The target is a Bacillales transcriptional regulator with an XRE-family helix-turn-helix domain. The site is a mostly helical surface toward its C-terminal end, where aromatic and aliphatic side chains lie among charged ones.

Target sequence: MKAEEFGKYLRELRKKNNMTLRQLSLYSNVSHPYLSQLENGKKAIPSANVLKKISKGLKVSHELLMQKAGYIDTDTETEKRFNELINDPQTDLMFKDWDKMNEEQREEALQMLKFILYKGENDS

Starting design, a 68-residue minibinder: NLIREVATAFARQARLYLRRNPGASTATRRRAMSYASTLMTAAGFSPTTIRRELRLLDNADDDARRSQ

Backbone model:
């Protein structure tokens, strides 16, 4: 998610809770100027620690903010790919044979896993 | 460091999957933990880090229930 989109989401979430920027600053222990710039899209996506502070101030789950900030993939397609991976008998064989694989075979397996674990090609 | 990148991504996605699917079978949970352990070991993560990550995977649905 782009910083602009996250800032708008954060602002709407704060307003939904009937909270001013000053109140959020006080409850989260994050400075008022930083929160203002963040909501206006002028700051990069916050670190996980800052998101944890903000989530406490807004009384929402840290996981929700991590998802909206793009640290955690919530794409249904990625979840579907992971489900297929974990239930595929060939995956189990690959991991069972991991120690017997040479370096080239392991590299190929890792490239396949990377492709499956990533969001997908259409956002490149 | 492809192995580290994949190990980190796998552990993260496994935790998300189990959190969103608390009814996942015991076999599925075991596979997720076993695969994560294999990748993290191959990537050279410390035993302490691996145990911590596996504990997070084992408790993924509990974290979701606590609304944190």
């Amino acid at each position: 998610m782009k910083a602009e989109e996250f800032g708008k989401y954060l602002r709407e979430l704060r307003k939904k809770n009937n909270m001013t920027l000053r109140q959020l600053s006080l409850y989260s222990n994050v400075s008022h100027p930083y929160l203002s710039q963040l909501e206006n899209g002028k700051k990069a996506i916050p670190s996980a620690n800052v998101l944890k502070k903000i989530s406490k101030g807004l009384k929402v789950s840290h996981e929700l903010l991590m998802q909206k900030a793009g640290y955690i993939d919530t794409d249904t397609e990625t979840e579907k790919r992971f489900n297929e991976l974990i239930n595929d008998p060939q995956t189990d064989l690959m991991f069972k044979d991991w120690d017997k694989m040479n370096e080239e075979q392991r590299e190929e397996a890792l490239q396949m896993l990377k492709f499956i674990l990533y969001k997908g090609e259409n956002d490149s | 460091n492809l192995i580290r990148e994949v190990a980190t991504a796998f552990a993260r996605q496994a935790r998300l999957y189990l959190r969103r699917n608390p009814g996942a079978s015991t076999a599925t949970r075991r596979r997720a933990m076993s695969y994560a352990s294999t990748l993290m070991t191959a990537a050279g993560f410390s035993p302490t880090t691996i145990r911590r990550e596996l504990r997070l995977l084992d408790n993924a649905d509990d974290d979701a229930r606590r609304s944190q």

Binder helix 1 runs along the target's Leu110, Lys114, Leu117 and Phe82, while helix 2 meets Ile86, Asp92, Phe95 and Trp98. Residues numbered above 68 are the target's, and the rest are the binder's. All structures and binding effects here come from computation, and none is an experimental measurement.

Round 1, Glu5→Asp/Ala32→Glu/Ser67→Gly, is predicted to impair binding severely. No reliable pose emerges, so any explanation is inference. The shorter Asp5 may struggle to keep the salt bridge to target Lys114, and Glu32 puts a charge beside hydrophobic Ile86. The starting design remains the running best.

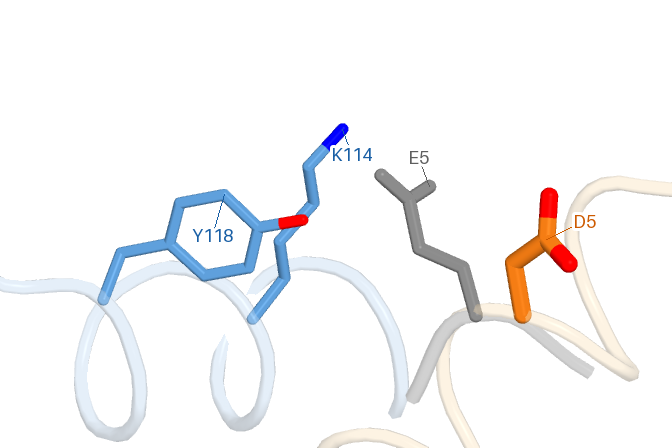
Glu5→Asp near Lys114 and Tyr118, with the old side chain gray, the new one orange and target residues blue. Here and below, any dashes link polar atoms that lie close in one sampled model; the text counts only contacts that most of the models share.

With Leu2→Ile/Ile3→Lys/Gln68→Asn in round 2, predicted binding is essentially unchanged. Ile2 adds contact with target Lys114, and Lys3 pairs with Glu103 while still touching Leu110. However, the binder shifts, losing Asn21's hydrogen bond to Glu79 and the packing of Thr28 and Arg31 on Ile86. Gains and losses may cancel, and the swaps are not kept.

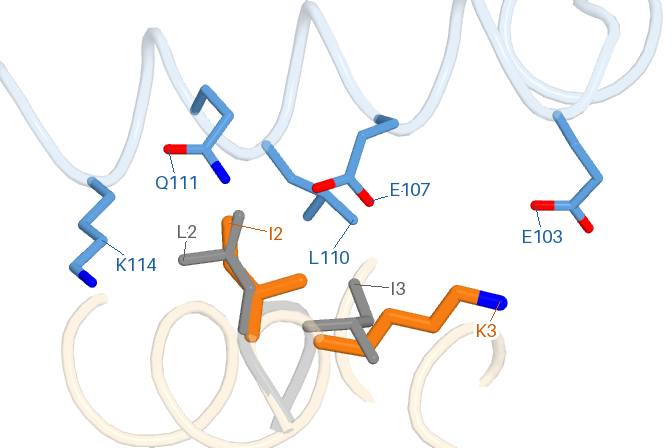
Leu2→Ile/Ile3→Lys with target Glu103, Leu110, Gln111 and Lys114.

In round 3, Ala14→Pro/Arg20→Gln/Gln68→Ala is expected to reduce affinity sharply. The model cannot place this variant with confidence. Proline probably disrupts helix 1 where it meets target Phe82, and neutral Gln20 cannot form Arg20's salt bridge to Glu79.

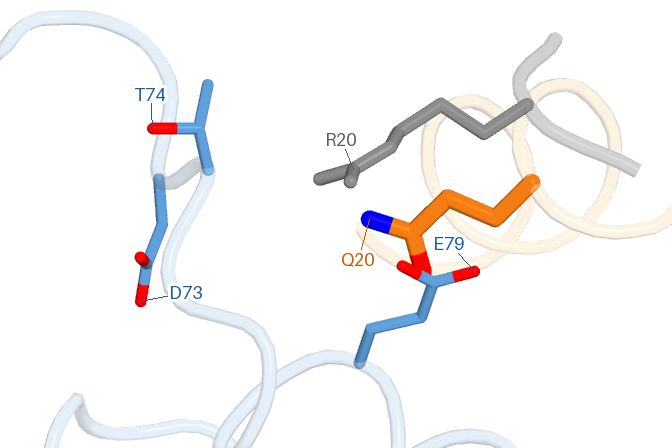
Arg20→Gln beside target Asp73, Thr74 and Glu79.

Round 4 brings Leu2→Phe/Arg31→Tyr/Ala42→Arg, which is expected to hurt badly. The binding mode becomes uncertain. Arg31 had hydrogen-bonded to the target's Asn87 and Ile86 backbone, which a rigid ring may not reproduce, and the larger residues at 2 and 42 could crowd Leu110 and Trp98.

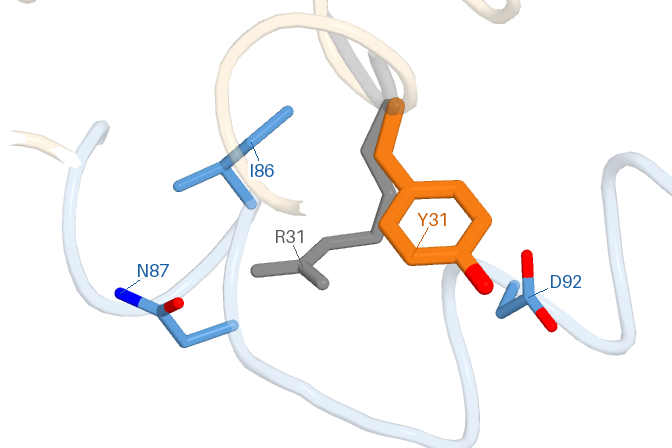
Arg31→Tyr near target Ile86, Asn87 and Asp92.

The swaps Phe10→Tyr/Tyr35→Leu/Gln68→Gly make the modelled interface deteriorate in round 5. Tyr10 keeps the contacts with target Phe82 and Leu117. Tyr35 had covered Ile86, Thr91, Asp92 and Phe95 and hydrogen-bonded to Asp92, whereas Leu35 reaches only Phe95. That shrunken footprint is the likeliest cause.

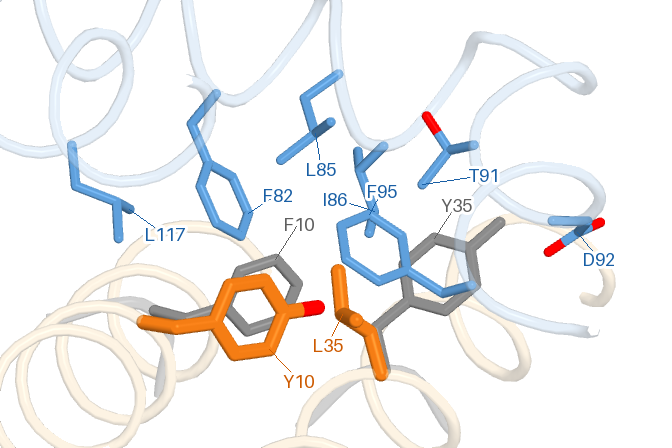
Tyr35→Leu/Phe10→Tyr with target Phe82, Asp92, Phe95 and Leu117.

Round 6, Phe10→Leu/Thr38→Asn/Gln68→Phe, is expected to reduce affinity greatly. There is no trustworthy complex to inspect. Leucine may be too small to span target Phe82 and Leu117, and Asn38 sets a polar amide against the rings of Phe95 and Trp98.

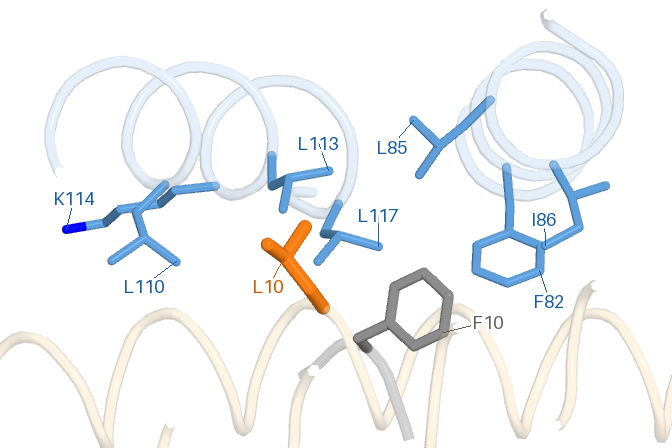
Phe10→Leu among target Phe82, Leu85, Leu113 and Leu117.

Gln13→Leu/Thr28→Asp/Gln68→Ser, in round 7, is predicted to impair binding. Leu13 still touches target Thr78, Phe82 and Leu117, and Asp28 still touches Ile86, though a carboxylate suits it poorly. The cost may lie in a shifted pose, which separates Phe10 from Leu117 and breaks Asn21's hydrogen bond to Glu79.

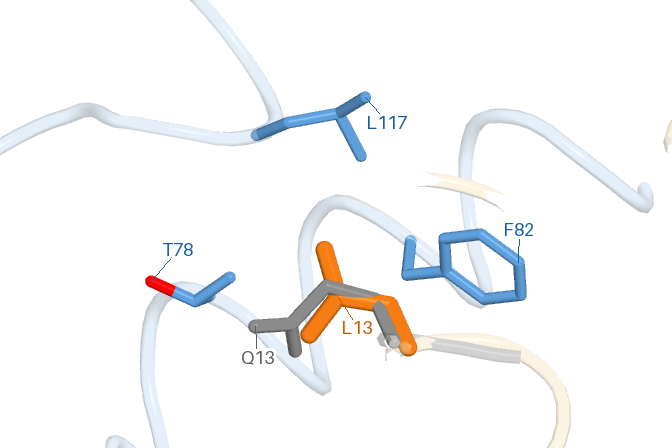
Gln13→Leu against target Thr78, Phe82 and Leu117.

In round 8 the swaps are Ser34→Arg/Thr38→Ile/Ala42→Ser, and the modelled interface improves. All three lie on helix 2. Arg34 forms a salt bridge with target Asp92, where serine had no stable partner. Ile38 keeps threonine's contacts with Phe95 and Trp98 but offers these rings a wholly nonpolar surface. Ser42 packs against Trp98 and hydrogen-bonds to it, where alanine only grazed it. The credit cannot be divided, and all three enter the running best.

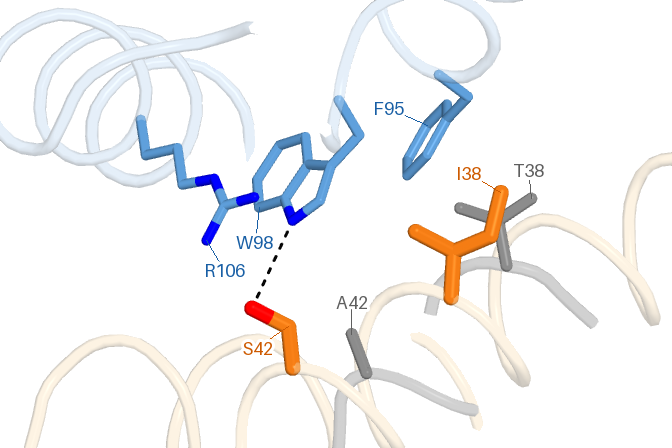
Thr38→Ile/Ala42→Ser beside target Phe95, Trp98 and Arg106.

Round 9, Gln13→Leu/Ala14→Val/Arg34→Lys, is expected to hurt. Leu13 and Val14 both stay on target Phe82, but Lys34 loses the Asp92 salt bridge despite keeping the charge, perhaps for want of arginine's reach and forked tip. The contacts of Ala9 with Leu117, Asn21 with Glu79 and Thr28 with Ile86 also disappear.

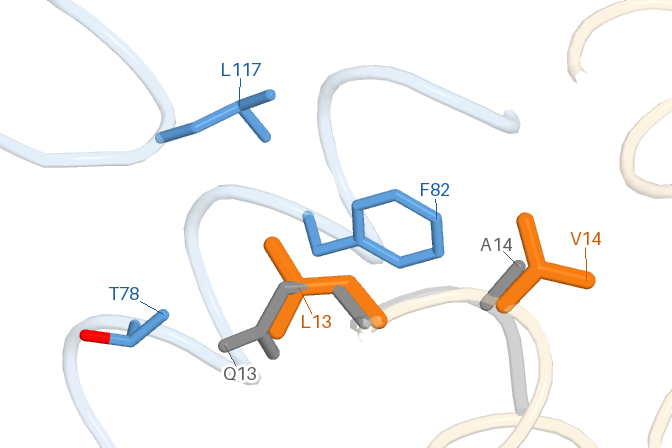
Gln13→Leu/Ala14→Val with target Thr78, Phe82 and Leu117.

For round 10, Gln13→Met/Ala14→Asp/Tyr35→Phe is predicted to impair binding heavily. The binder finds no dependable position. Asp14 would press a charge against target Phe82, and Phe35 lacks the hydroxyl that bonded to Asp92. Either could be responsible.

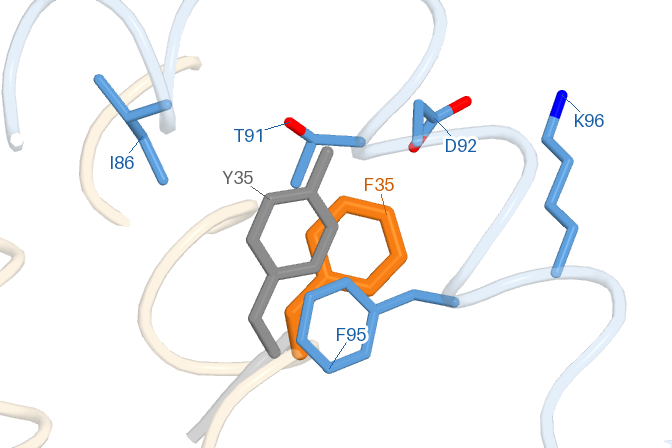
Tyr35→Phe near target Ile86, Thr91, Asp92 and Phe95.

Val6→Phe/Ala14→Val/Ile38→Val is expected to reduce affinity in round 11. Phe6 extends valine's footprint to target Leu117 and Tyr118, and both new valines retain their predecessors' partners. Yet Leu2 leaves Leu110 and Gln111, and Glu5 loses its salt bridge to Lys114. The bulky ring may be levering the start of helix 1 away.

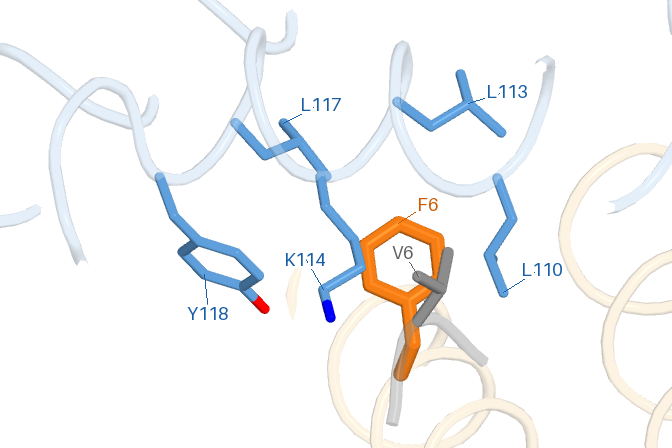
Val6→Phe among target Leu110, Leu113, Lys114, Leu117 and Tyr118.

Under Asn21→His/Tyr35→Leu/Ile38→Thr in round 12, the modelled interface deteriorates. His21 only brushes target Glu79, where asparagine made a hydrogen bond. Leu35 gives up Ile86 and Asp92, and Thr38 holds Trp98 but not Phe95. As in round 5, leucine covers less of the target than Tyr35 does.

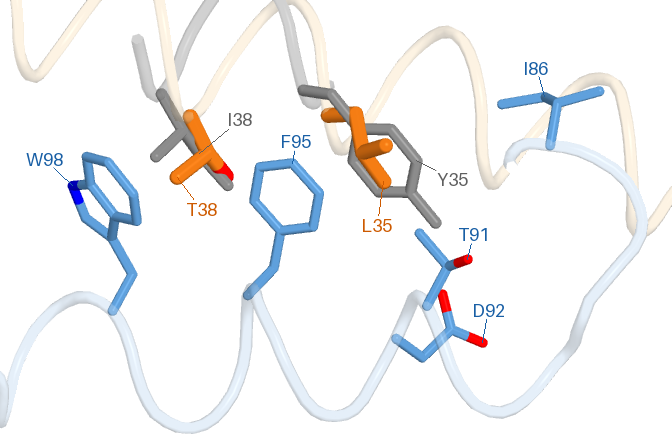
Tyr35→Leu/Ile38→Thr with target Thr91, Asp92, Phe95 and Trp98.

Round 13 tries Glu5→Trp/Ala9→Tyr/Leu39→Tyr and is expected to hurt severely. Three large rings arrive together, and the pose becomes unreliable. Ala9 sat against target Leu117 and Tyr118, and Leu39 among Phe95, Trp98 and Leu113, so overcrowding is plausible at either spot.

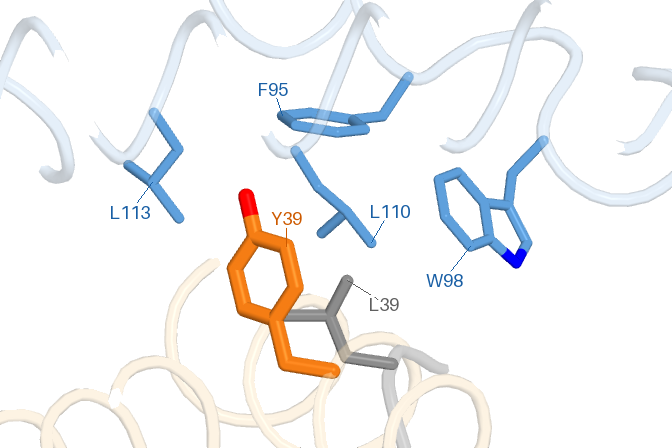
Leu39→Tyr amid target Phe95, Trp98, Leu110 and Leu113.

Ala9→Leu/Phe10→Leu/Ser42→Ile, in round 14, is predicted to impair binding greatly. No convincing complex forms. As in round 6, leucine replaces the ring between target Phe82 and Leu117. Leu9 also adds bulk beside Leu117, and Ile42 has no hydroxyl for Trp98.

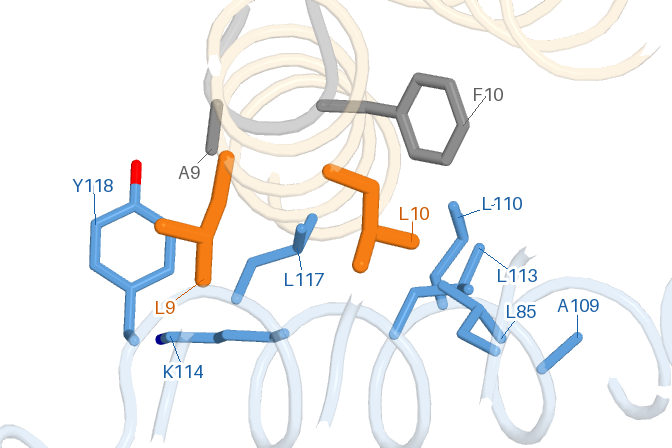
Phe10→Leu/Ala9→Leu near target Leu113, Lys114, Leu117 and Tyr118.

With round 15's Ala14→Gly/Tyr35→Asn/Ser42→Ile, the modelled interface deteriorates sharply. Gly14 scarcely meets target Phe82 and may loosen the helix. Asn35 keeps a hydrogen bond to Asp92 but loses packing on Thr91 and Asp92. Ile42 touches Trp98 without hydrogen-bonding, while Ile38 and Leu39 both lose that ring, suggesting that helix 2 no longer sits properly against it.

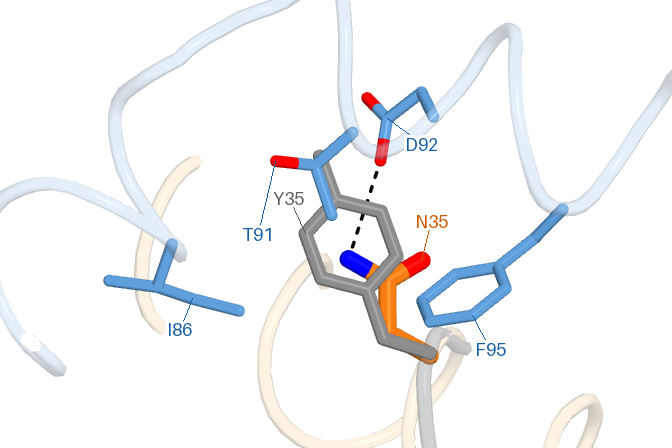
Tyr35→Asn with target Ile86, Thr91, Asp92 and Phe95.

Round 16, Glu5→Tyr/Arg31→Ala/Ala32→Leu, is expected to enhance affinity. Leu32 packs against target Phe82 and Ile86, where alanine only skimmed Ile86. Tyr5 trades the Lys114 salt bridge for packing on that residue, and Ala31 gives up arginine's hydrogen bonds. Tyr17's hydrogen bond to Asn83 and Ala14's contact with Phe82 also go. The added nonpolar packing may outweigh these losses, though no swap is tested alone. This variant becomes the running best.

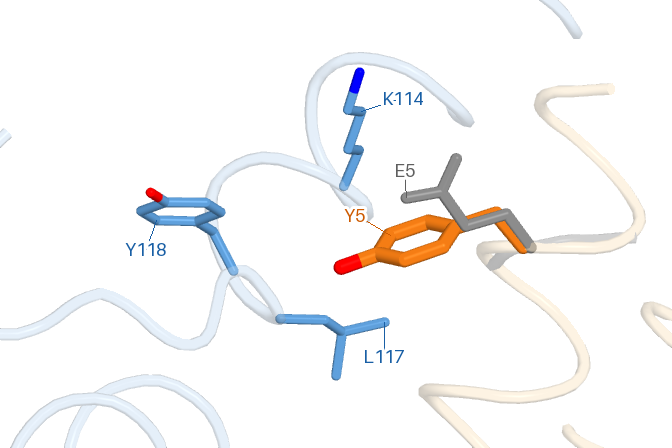
Glu5→Tyr beside target Lys114, Leu117 and Tyr118.

In round 17, Val6→Ile/Arg34→Lys/Leu39→Phe is expected to reduce affinity steeply. The placement is too uncertain to read contacts from. Lys34 already failed to hold target Asp92 in round 9, Phe39 again puts a ring against Phe95 and Trp98, and Ile6 adds bulk beside Leu110 and Leu113.

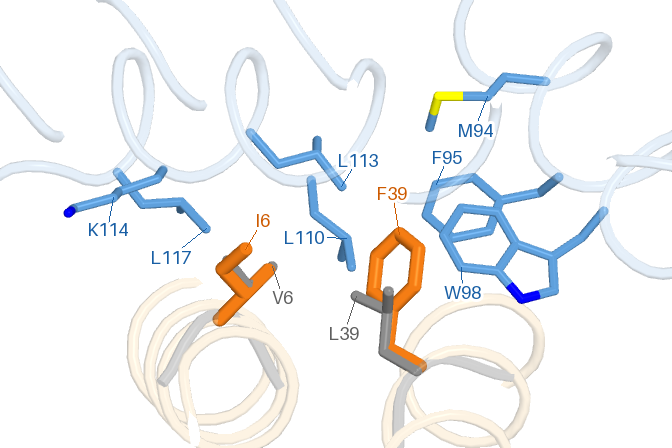
Val6→Ile/Leu39→Phe with target Phe95, Trp98, Leu110 and Leu113.

Phe10→Gln/Tyr17→Lys/Tyr35→Phe, in round 18, is predicted to impair binding severely. The model settles on no credible pose. Both rings that lay on target Phe82 become flexible polar side chains, probably a poor match for it, and position 35 again loses its hydroxyl for Asp92.

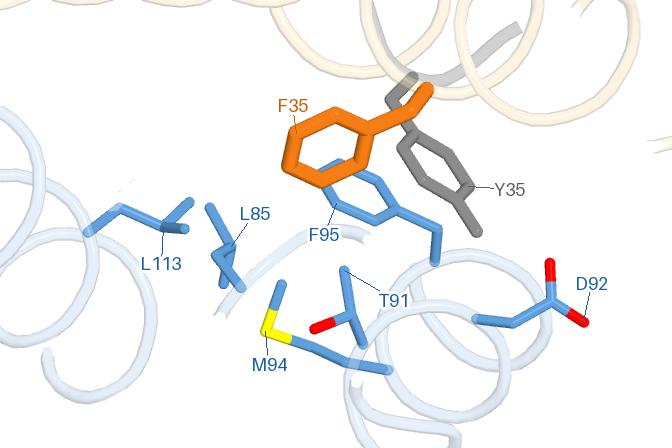
Tyr35→Phe near target Thr91, Asp92, Met94 and Phe95.

The best design overall comes from round 16. It carries Glu5→Tyr/Arg31→Ala/Ala32→Leu/Ser34→Arg/Thr38→Ile/Ala42→Ser, has a confidently modelled interface and is predicted to bind better than the start.

Final sequence: NLIRYVATAFARQARLYLRRNPGASTATRRALMRYASILMTSAGFSPTTIRRELRLLDNADDDARRSQ

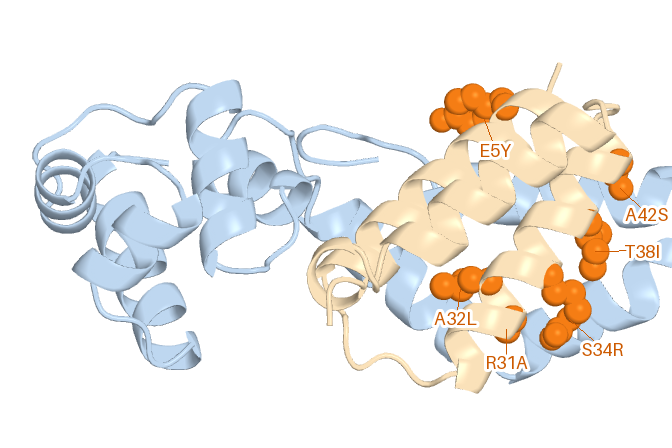
The whole final complex, with the target pale blue, the binder pale orange and side chains that differ from the start as orange spheres.

The predictions favor closely fitted nonpolar packing with a few polar anchors, although every round combines swaps, so preferences at single positions remain inferences. On binder helix 1, they favor Leu2 and a compact Val6 against target Leu110, a small Ala9 by Leu117, and aromatic Phe10 and Tyr17 on Phe82. Arg20 supplies a salt bridge to Glu79. On helix 2, they favor Leu32 against Phe82 and Ile86, aliphatic Ile38 and Leu39 against Phe95 and Trp98, and a small hydrogen-bonding Ser42 beside Trp98. Target Asp92 is best served by Arg34 together with Tyr35, which provides both broad packing and a hydroxyl.

The models argue against rings at 6, 9 and 39, lysine at 34, replacing Phe10 or Tyr35, and proline, glycine, valine or aspartate at 14. Charges set directly against the target's Phe82 or Ile86 also look unfavorable. The polar contacts of Glu5 and Arg31 appear expendable when nonpolar packing is gained alongside.